Mutations in a minibinder against a DUF2147 domain-containing protein

The target was a DUF2147 domain-containing protein from Devosia sp.

Target sequence: MRRLQKTQIQLGWCSLWRWYLRIVFFALLTGSALADSNFFAPKVVGTWFTKSQSQVTIEPCEQGYCGVLTNVVIPQFLIDKYGDNVAAMEGNYIDALNKDPALRGRPVLGLQILVLNSDTEQNRLEGTIYNPEDGETYNGFMEMIDDNNIRLSGCILFNLICLGEDWVRVTPSTASR

Starting binder sequence: MTYEEQLKRLKEALKKAEEEFKKNPDKKIEAYKEAYKILLDLLESDDSFSEKKKLLDELFEKYPDFLELIKKLQ

Modelled complex:
């Protein structure tokens, strides 16, 4: 008795409200999918000073978040090693250490060096880091220290050891550094 | 403690560990224990990735027995 009445009542009410539930459900799903970037991941968006005072700009991309070198300071060890050849390359710090000879002529400025996956642990993003200073790609991760400070870690020796470097957000007050 | 001070401590600990390991080849973990602790502190320091990697590569080339221990412990 209760089961048959419950079933007929639910079918009747479902018939009346099915149209509303479909519209609301689709709207909620599309809205939720668009806002799927949760926790602190959107806060990595922006421009960051590296330890060498280069700048990396992080923006959303298909893989999650991608970082591009938007200002470059030539590392001192490259200046020491190549001397006038590096300086004489006039605004052309190139990707000379890349493993692919076809890529070595490209400028370091504008390189995408960082790809972070948005669907990892809430307190960090995992991904890959390309370092033009040695031509190697590392597995790594980024951790949010606070709104203006992050730690980027690259892993070496088959991911046995990870080395962290703290980056500071570029703001209008720090941009002229 | 600065990165350079930690690196100096690590090099000194590795010299001692190498000598102790030569004396007692069966006690590798005990010989390198202090050096491993100093390395962990150095890995957590806020320094350039490229500088840390360069120095570690040079250190591991000089102390291959320490590198082999790290591979086992990780």
């Amino acid at each position: 008795m209760r089961r048959l009445q419950k079933t007929q009542i639910q079918l009747g009410w479902c018939s009346l409200w099915r149209w509303y539930l479909r519209i609301v459900f689709f709207a909620l799903l599309t809205g939720s999918a668009l806002a799927d970037s949760n926790f602190f991941a959107p806060k990595v968006v922006g421009t960051w000073f590296t330890k060498s005072q280069s700048q990396v700009t992080i923006e959303p991309c298909e893989q999650g978040y991608c970082g591009v070198l938007t200002n470059v300071v030539i590392p001192q060890f490259l200046i020491d090693k190549y001397g006038d050849n590096v300086a004489a390359m006039e605004g052309n710090y190139i990707d000379a250490l890349n493993k692919d000879p076809a890529l070595r002529g490209r400028p370091v400025l504008g390189l995408q060096i960082l790809v972070l996956n948005s669907d990892t642990e809430q307190n960090r993003l995992e991904g890959t880091i390309y370092n033009p200073e040695d031509g190697e790609t590392y597995n790594g991760f980024m951790e949010m220290i606070d709104d203006n400070n992050i730690r980027l870690s690259g892993c070496i020796l088959f991911n046995l050891i990870c080395l962290g470097e703290d980056w500071v957000r570029v703001t209008p007050s720090t941009a002229s550094r | 403690m600065t990165y350079e001070e930690q690196l100096k401590r690590l090099k000194e600990a590795l010299k001692k560990a190498e000598e102790e390991f030569k004396k007692n080849p069966d006690k590798k973990i005990e010989a390198y224990k202090e050096a491993y602790k100093i390395l962990l502190d150095l890995l957590e320091s806020d320094d350039s990735f490229s500088e840390k990697k360069k120095l570690l590569d040079e250190l591991f080339e000089k102390y291959p027995d320490f590198l082999e221990l790290i591979k086992k412990l990780q």

All structures and effects described here were predicted by a structural model and, although plausible, have not been verified by measurement.

With the mutations phenylalanine 49 to leucine and lysine 52 to isoleucine, both in the binder's third helix, predicted binding weakened greatly. In the starting design, Phe49 had rested against target Tyr138, Gly154, Ile156 and Leu163, while Lys52 had lain along target Leu163 and hydrogen-bonded to the Gly164 backbone. The mutant could not be placed reliably on the target, and neither mutation could be blamed individually. The starting design remained the baseline.

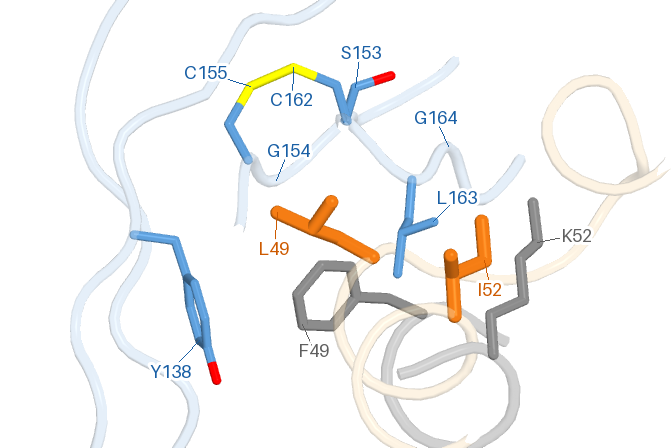
Phenylalanine 49 to leucine and lysine 52 to isoleucine, laid onto the earlier pose near target Tyr138, Gly154 and Leu163, with old side chains gray, new ones orange and target residues blue. Here and below, any dashes link polar atoms that lie close in one sampled model; a bond that most other predictions lack is treated as absent in the text.

The complex formed with the binder bearing lysine 54 to phenylalanine was predicted to be tighter than the baseline complex. In the third helix, Lys54 had made no lasting contact, whereas the ring settled against target Phe77, Leu78, Lys81 and Asp134. Binder Ser50 and Glu51 also came to touch Phe77. An aromatic side chain probably suited this partly hydrophobic patch by covering it from water. This mutant became the baseline.

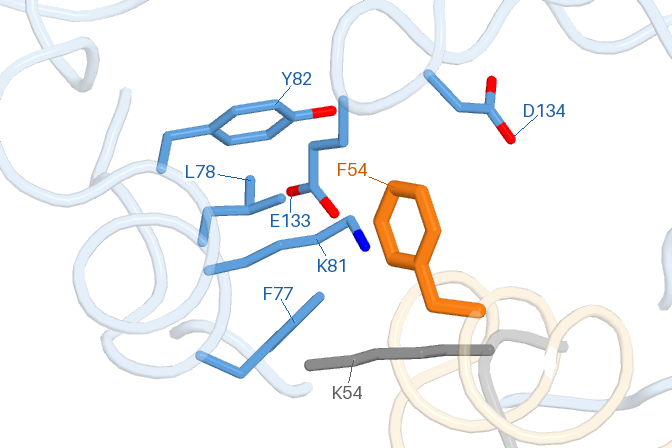
Lysine 54 to phenylalanine, with target Phe77, Leu78, Lys81 and Asp134.

Leucine 42 to isoleucine, placed in the baseline, left predicted binding about where it was. Neither isomer at this second-helix position engaged the target, and the mutation was not kept.

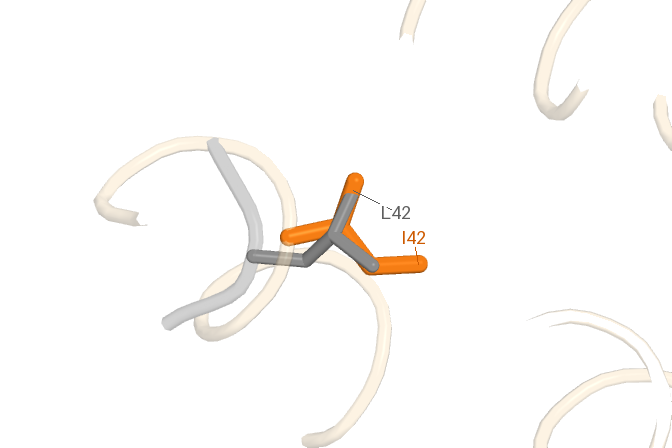
Leucine 42 to isoleucine, with no target residue close enough to draw.

Carrying lysine 71 to serine in its fourth helix, the binder was essentially unchanged in predicted binding. Both side chains touched target Leu160, suggesting that this contact needed neither length nor charge. The baseline retained lysine.

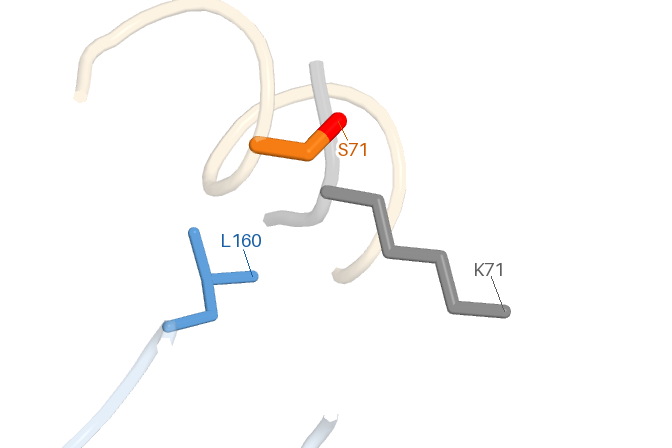
Lysine 71 to serine, with target Leu160.

Serine 50 to valine left the modelled hold on the target looser than in the baseline. Early in the third helix, Ser50 had hydrogen-bonded to target Asn131 and Glu133. Valine preserved the packing against target Phe77 and Glu133 but, having no hydroxyl, forfeited those bonds. A nonpolar group probably served these polar partners poorly, and serine stayed.

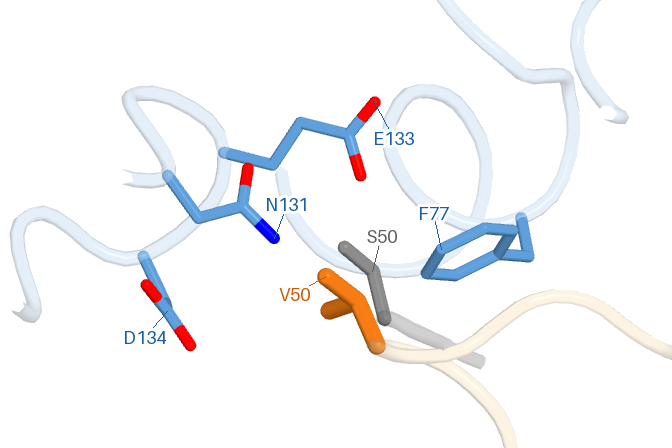
Serine 50 to valine, with target Phe77, Asn131 and Glu133.

The binder was next altered from phenylalanine 54 to tryptophan. Its predicted grip stayed much as it was. The larger ring still met target Phe77 and Lys81, but exchanged Leu78 and Asp134 for Tyr82. The patch appeared to accept either aromatic residue without rewarding extra size, and phenylalanine was retained.

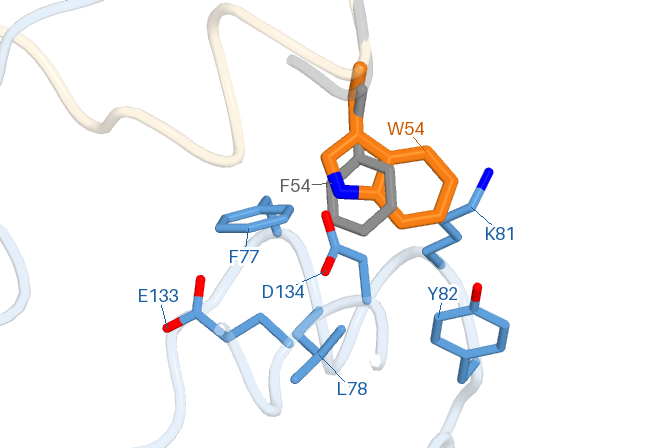
Phenylalanine 54 to tryptophan, with target Phe77, Leu78, Lys81 and Tyr82.

With aspartate 47 to lysine, in the loop preceding the third helix, predicted binding improved. Aspartate had only grazed target Lys51, Gly164 and Glu165, and lysine merely brushed Lys51 and Gly164. Meanwhile, binder Leu43 left target Ile161, and binder Glu44 and Ser45 lost their backbone hydrogen bonds to target Arg151. Removing a negative charge near Glu165 may have helped, but the contacts did not explain the gain. This mutant became the baseline.

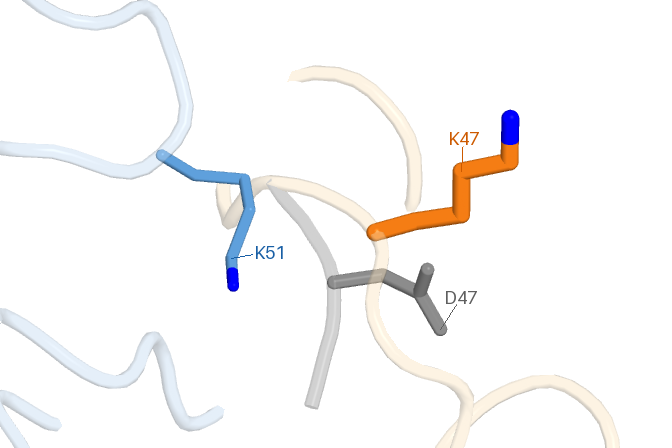
Aspartate 47 to lysine, with target Lys51.

When leucine 42 to isoleucine was tried on this new baseline, the modelled complex was about as tight as without it. The position again lay away from the target, and leucine stayed.

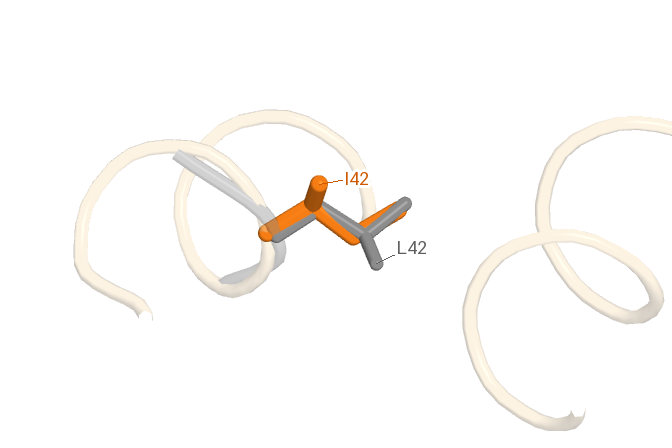
Leucine 42 to isoleucine in the updated baseline, with no target residue near enough to show.

Lysine 53 to tryptophan, introduced into the baseline's third helix, shifted predicted binding very unfavorably. Lys53 had lain against target Tyr138 and Ile156, but the mutant had no dependable bound arrangement. A rigid indole may have been too bulky for a space that a slender, flexible chain could occupy. The mutation was discarded.

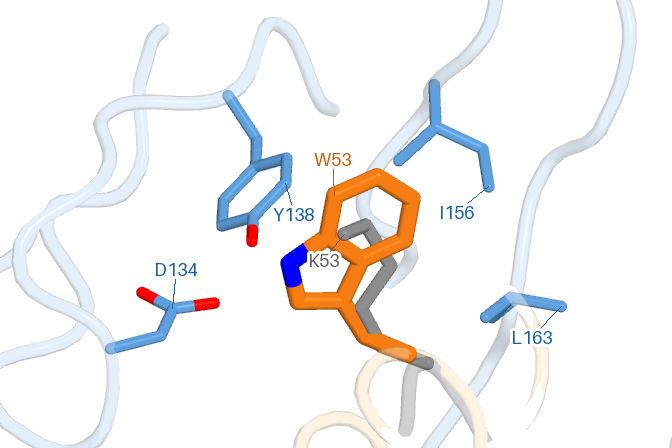
Lysine 53 to tryptophan, with target Tyr138, Ile156 and Leu163.

Bearing isoleucine 29 to glutamate, the binder was comparable to the baseline in predicted binding. Neither residue at this second-helix position made sustained contact with the target, which probably explained why the added charge mattered so little. It was not carried forward.

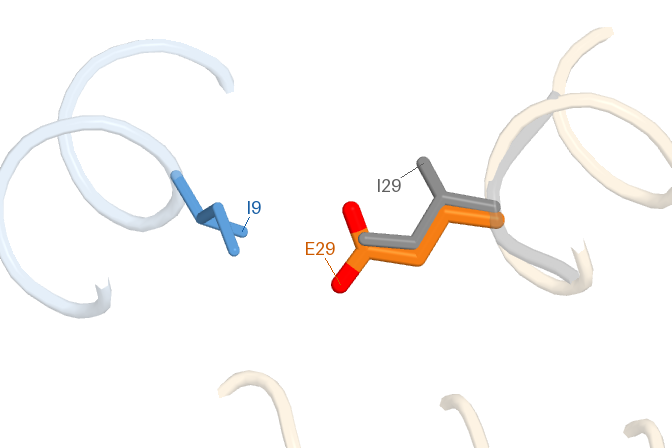
Isoleucine 29 to glutamate, with the old binder laid onto the new pose and target Ile9 drawn.

Glutamate 51 to valine left the binder's computed hold roughly as it was. Both residues leaned on target Phe77 from the third helix, so the carboxylate seemed dispensable, and a hydrophobic replacement offered no evident advantage. The baseline kept glutamate.

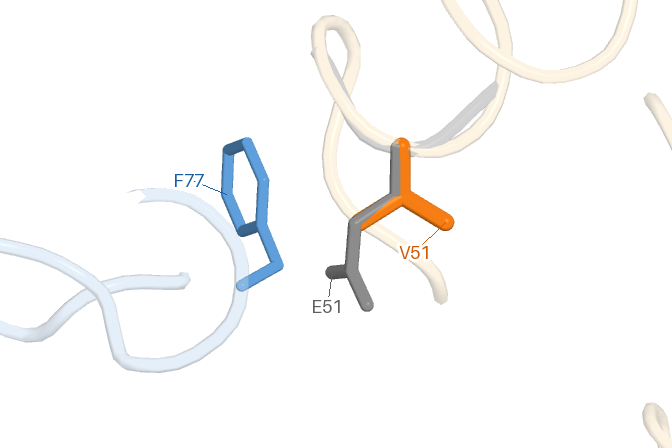
Glutamate 51 to valine, with target Phe77.

The binder was then changed from phenylalanine 49 to asparagine. Its predicted grip loosened. Asparagine hydrogen-bonded to the target backbone at Leu152, Leu163, Gly164 and Glu165, but gave up the ring's packing against Tyr138 and Gly154. Binder Lys52 also came near the like-charged target Arg151. The new polar bonds apparently could not replace a broad nonpolar surface, and the mutation was rejected.

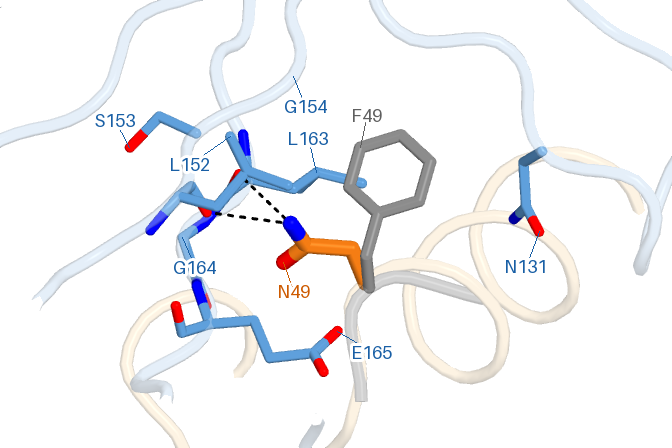
Phenylalanine 49 to asparagine, with target Leu152, Gly154, Leu163, Gly164 and Glu165.

With phenylalanine 49 to leucine, this time alone, predicted binding weakened. Leucine preserved the contact with target Tyr138 and the backbone hydrogen bond to Glu165, but no longer reached Gly154 or Leu163, although binder Lys53 now touched the latter. Taken with the asparagine mutant, this suggested that the site preferred a large, flat ring, hydrophobicity alone being insufficient. Phe49 remained.

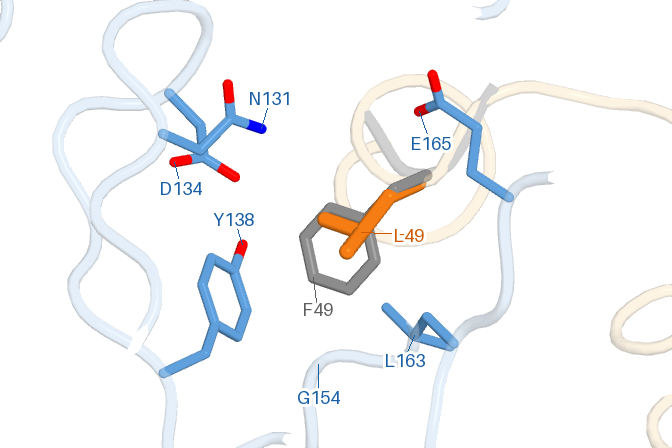
Phenylalanine 49 to leucine, with target Tyr138, Gly154, Leu163 and Glu165.

The complex formed with the binder bearing lysine 47 to arginine and phenylalanine 60 to valine was predicted to differ little from the baseline complex. Arginine, like lysine, only skimmed target Lys51 and Gly164. In the third helix, Phe60 had covered target Leu157 and Ile161, whereas valine scarcely reached Leu157. Binder Leu56 gained contact with target Ile156, and binder Gln74 left target Leu160. The lost packing was either unimportant or offset by other changes, and neither mutation was kept.

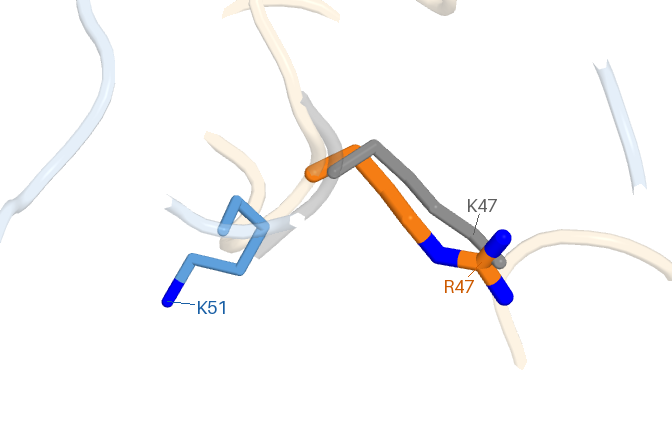
Lysine 47 to arginine, with target Lys51.

Leucine 10 to alanine in the first helix and leucine 55 to isoleucine in the third, placed together in the baseline, shifted predicted binding very favorably. Neither position engaged the target before or afterwards. However, the binder's N-terminal end joined the interface, with the Met1 backbone hydrogen-bonding to target Arg124 and Tyr3 resting on target Arg151 and Leu163. Binder Leu43 lost contact with target Leu163, as did binder Phe54 with target Asp134. Altered packing within the binder may have repositioned the first helix, although neither mutation could be credited separately. Both were retained.

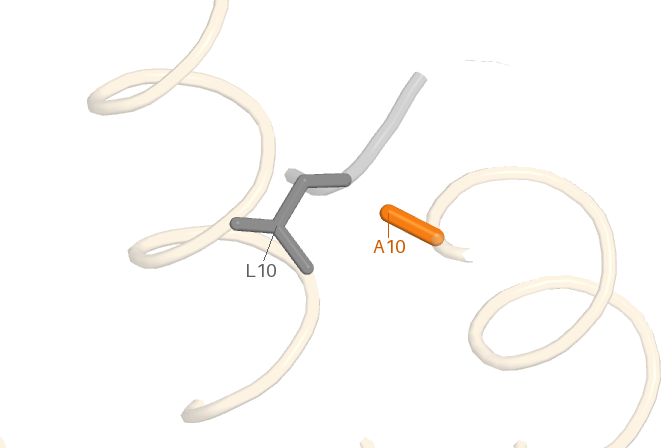
Leucine 10 to alanine, with the old binder laid onto the new pose and no target residue close enough to draw.

This mutant was the best design overall, with a confidently modelled interface and predicted binding far better than at the start. It combined leucine 10 to alanine, aspartate 47 to lysine, lysine 54 to phenylalanine and leucine 55 to isoleucine.

Final binder sequence: MTYEEQLKRAKEALKKAEEEFKKNPDKKIEAYKEAYKILLDLLESDKSFSEKKFILDELFEKYPDFLELIKKLQ

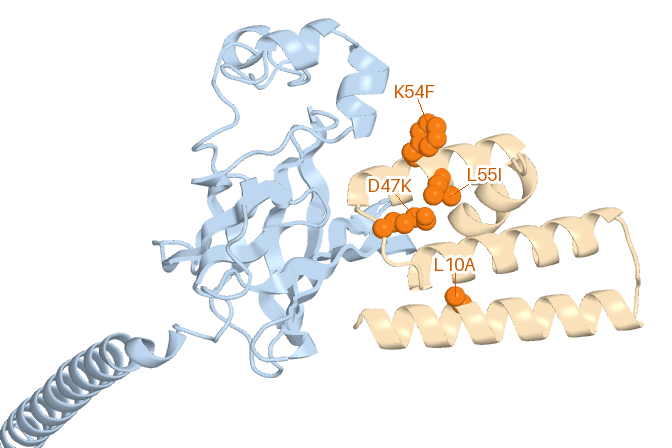
The whole final complex, with the target pale blue, the binder pale orange and side chains differing from the start as orange spheres.

The predictions favored a binder whose third helix covered the target surface around Tyr138, Gly154, Ile156 and Leu163. There, the preferred binder residues were phenylalanine at 49, a slender lysine at 53, and serine at 50, whose hydroxyl served target Asn131 and Glu133. An aromatic residue at 54 had helped near target Phe77, although it was not among the final model's main contacts, and a positive residue was preferred to aspartate at 47. The best design also engaged its first helix, with Tyr3 against target Arg151 and Leu163 and Glu4 in a salt bridge with Arg151. Binder Asp46 paired with target Lys51, and binder Leu56, Phe60, Leu67 and Ile70 covered the hydrophobic stretch from target Ile156 to Leu163, though these roles were not tested singly. The predictions argued against a smaller or polar residue at 49, valine in place of the hydroxyl at 50, and a bulky ring at 53.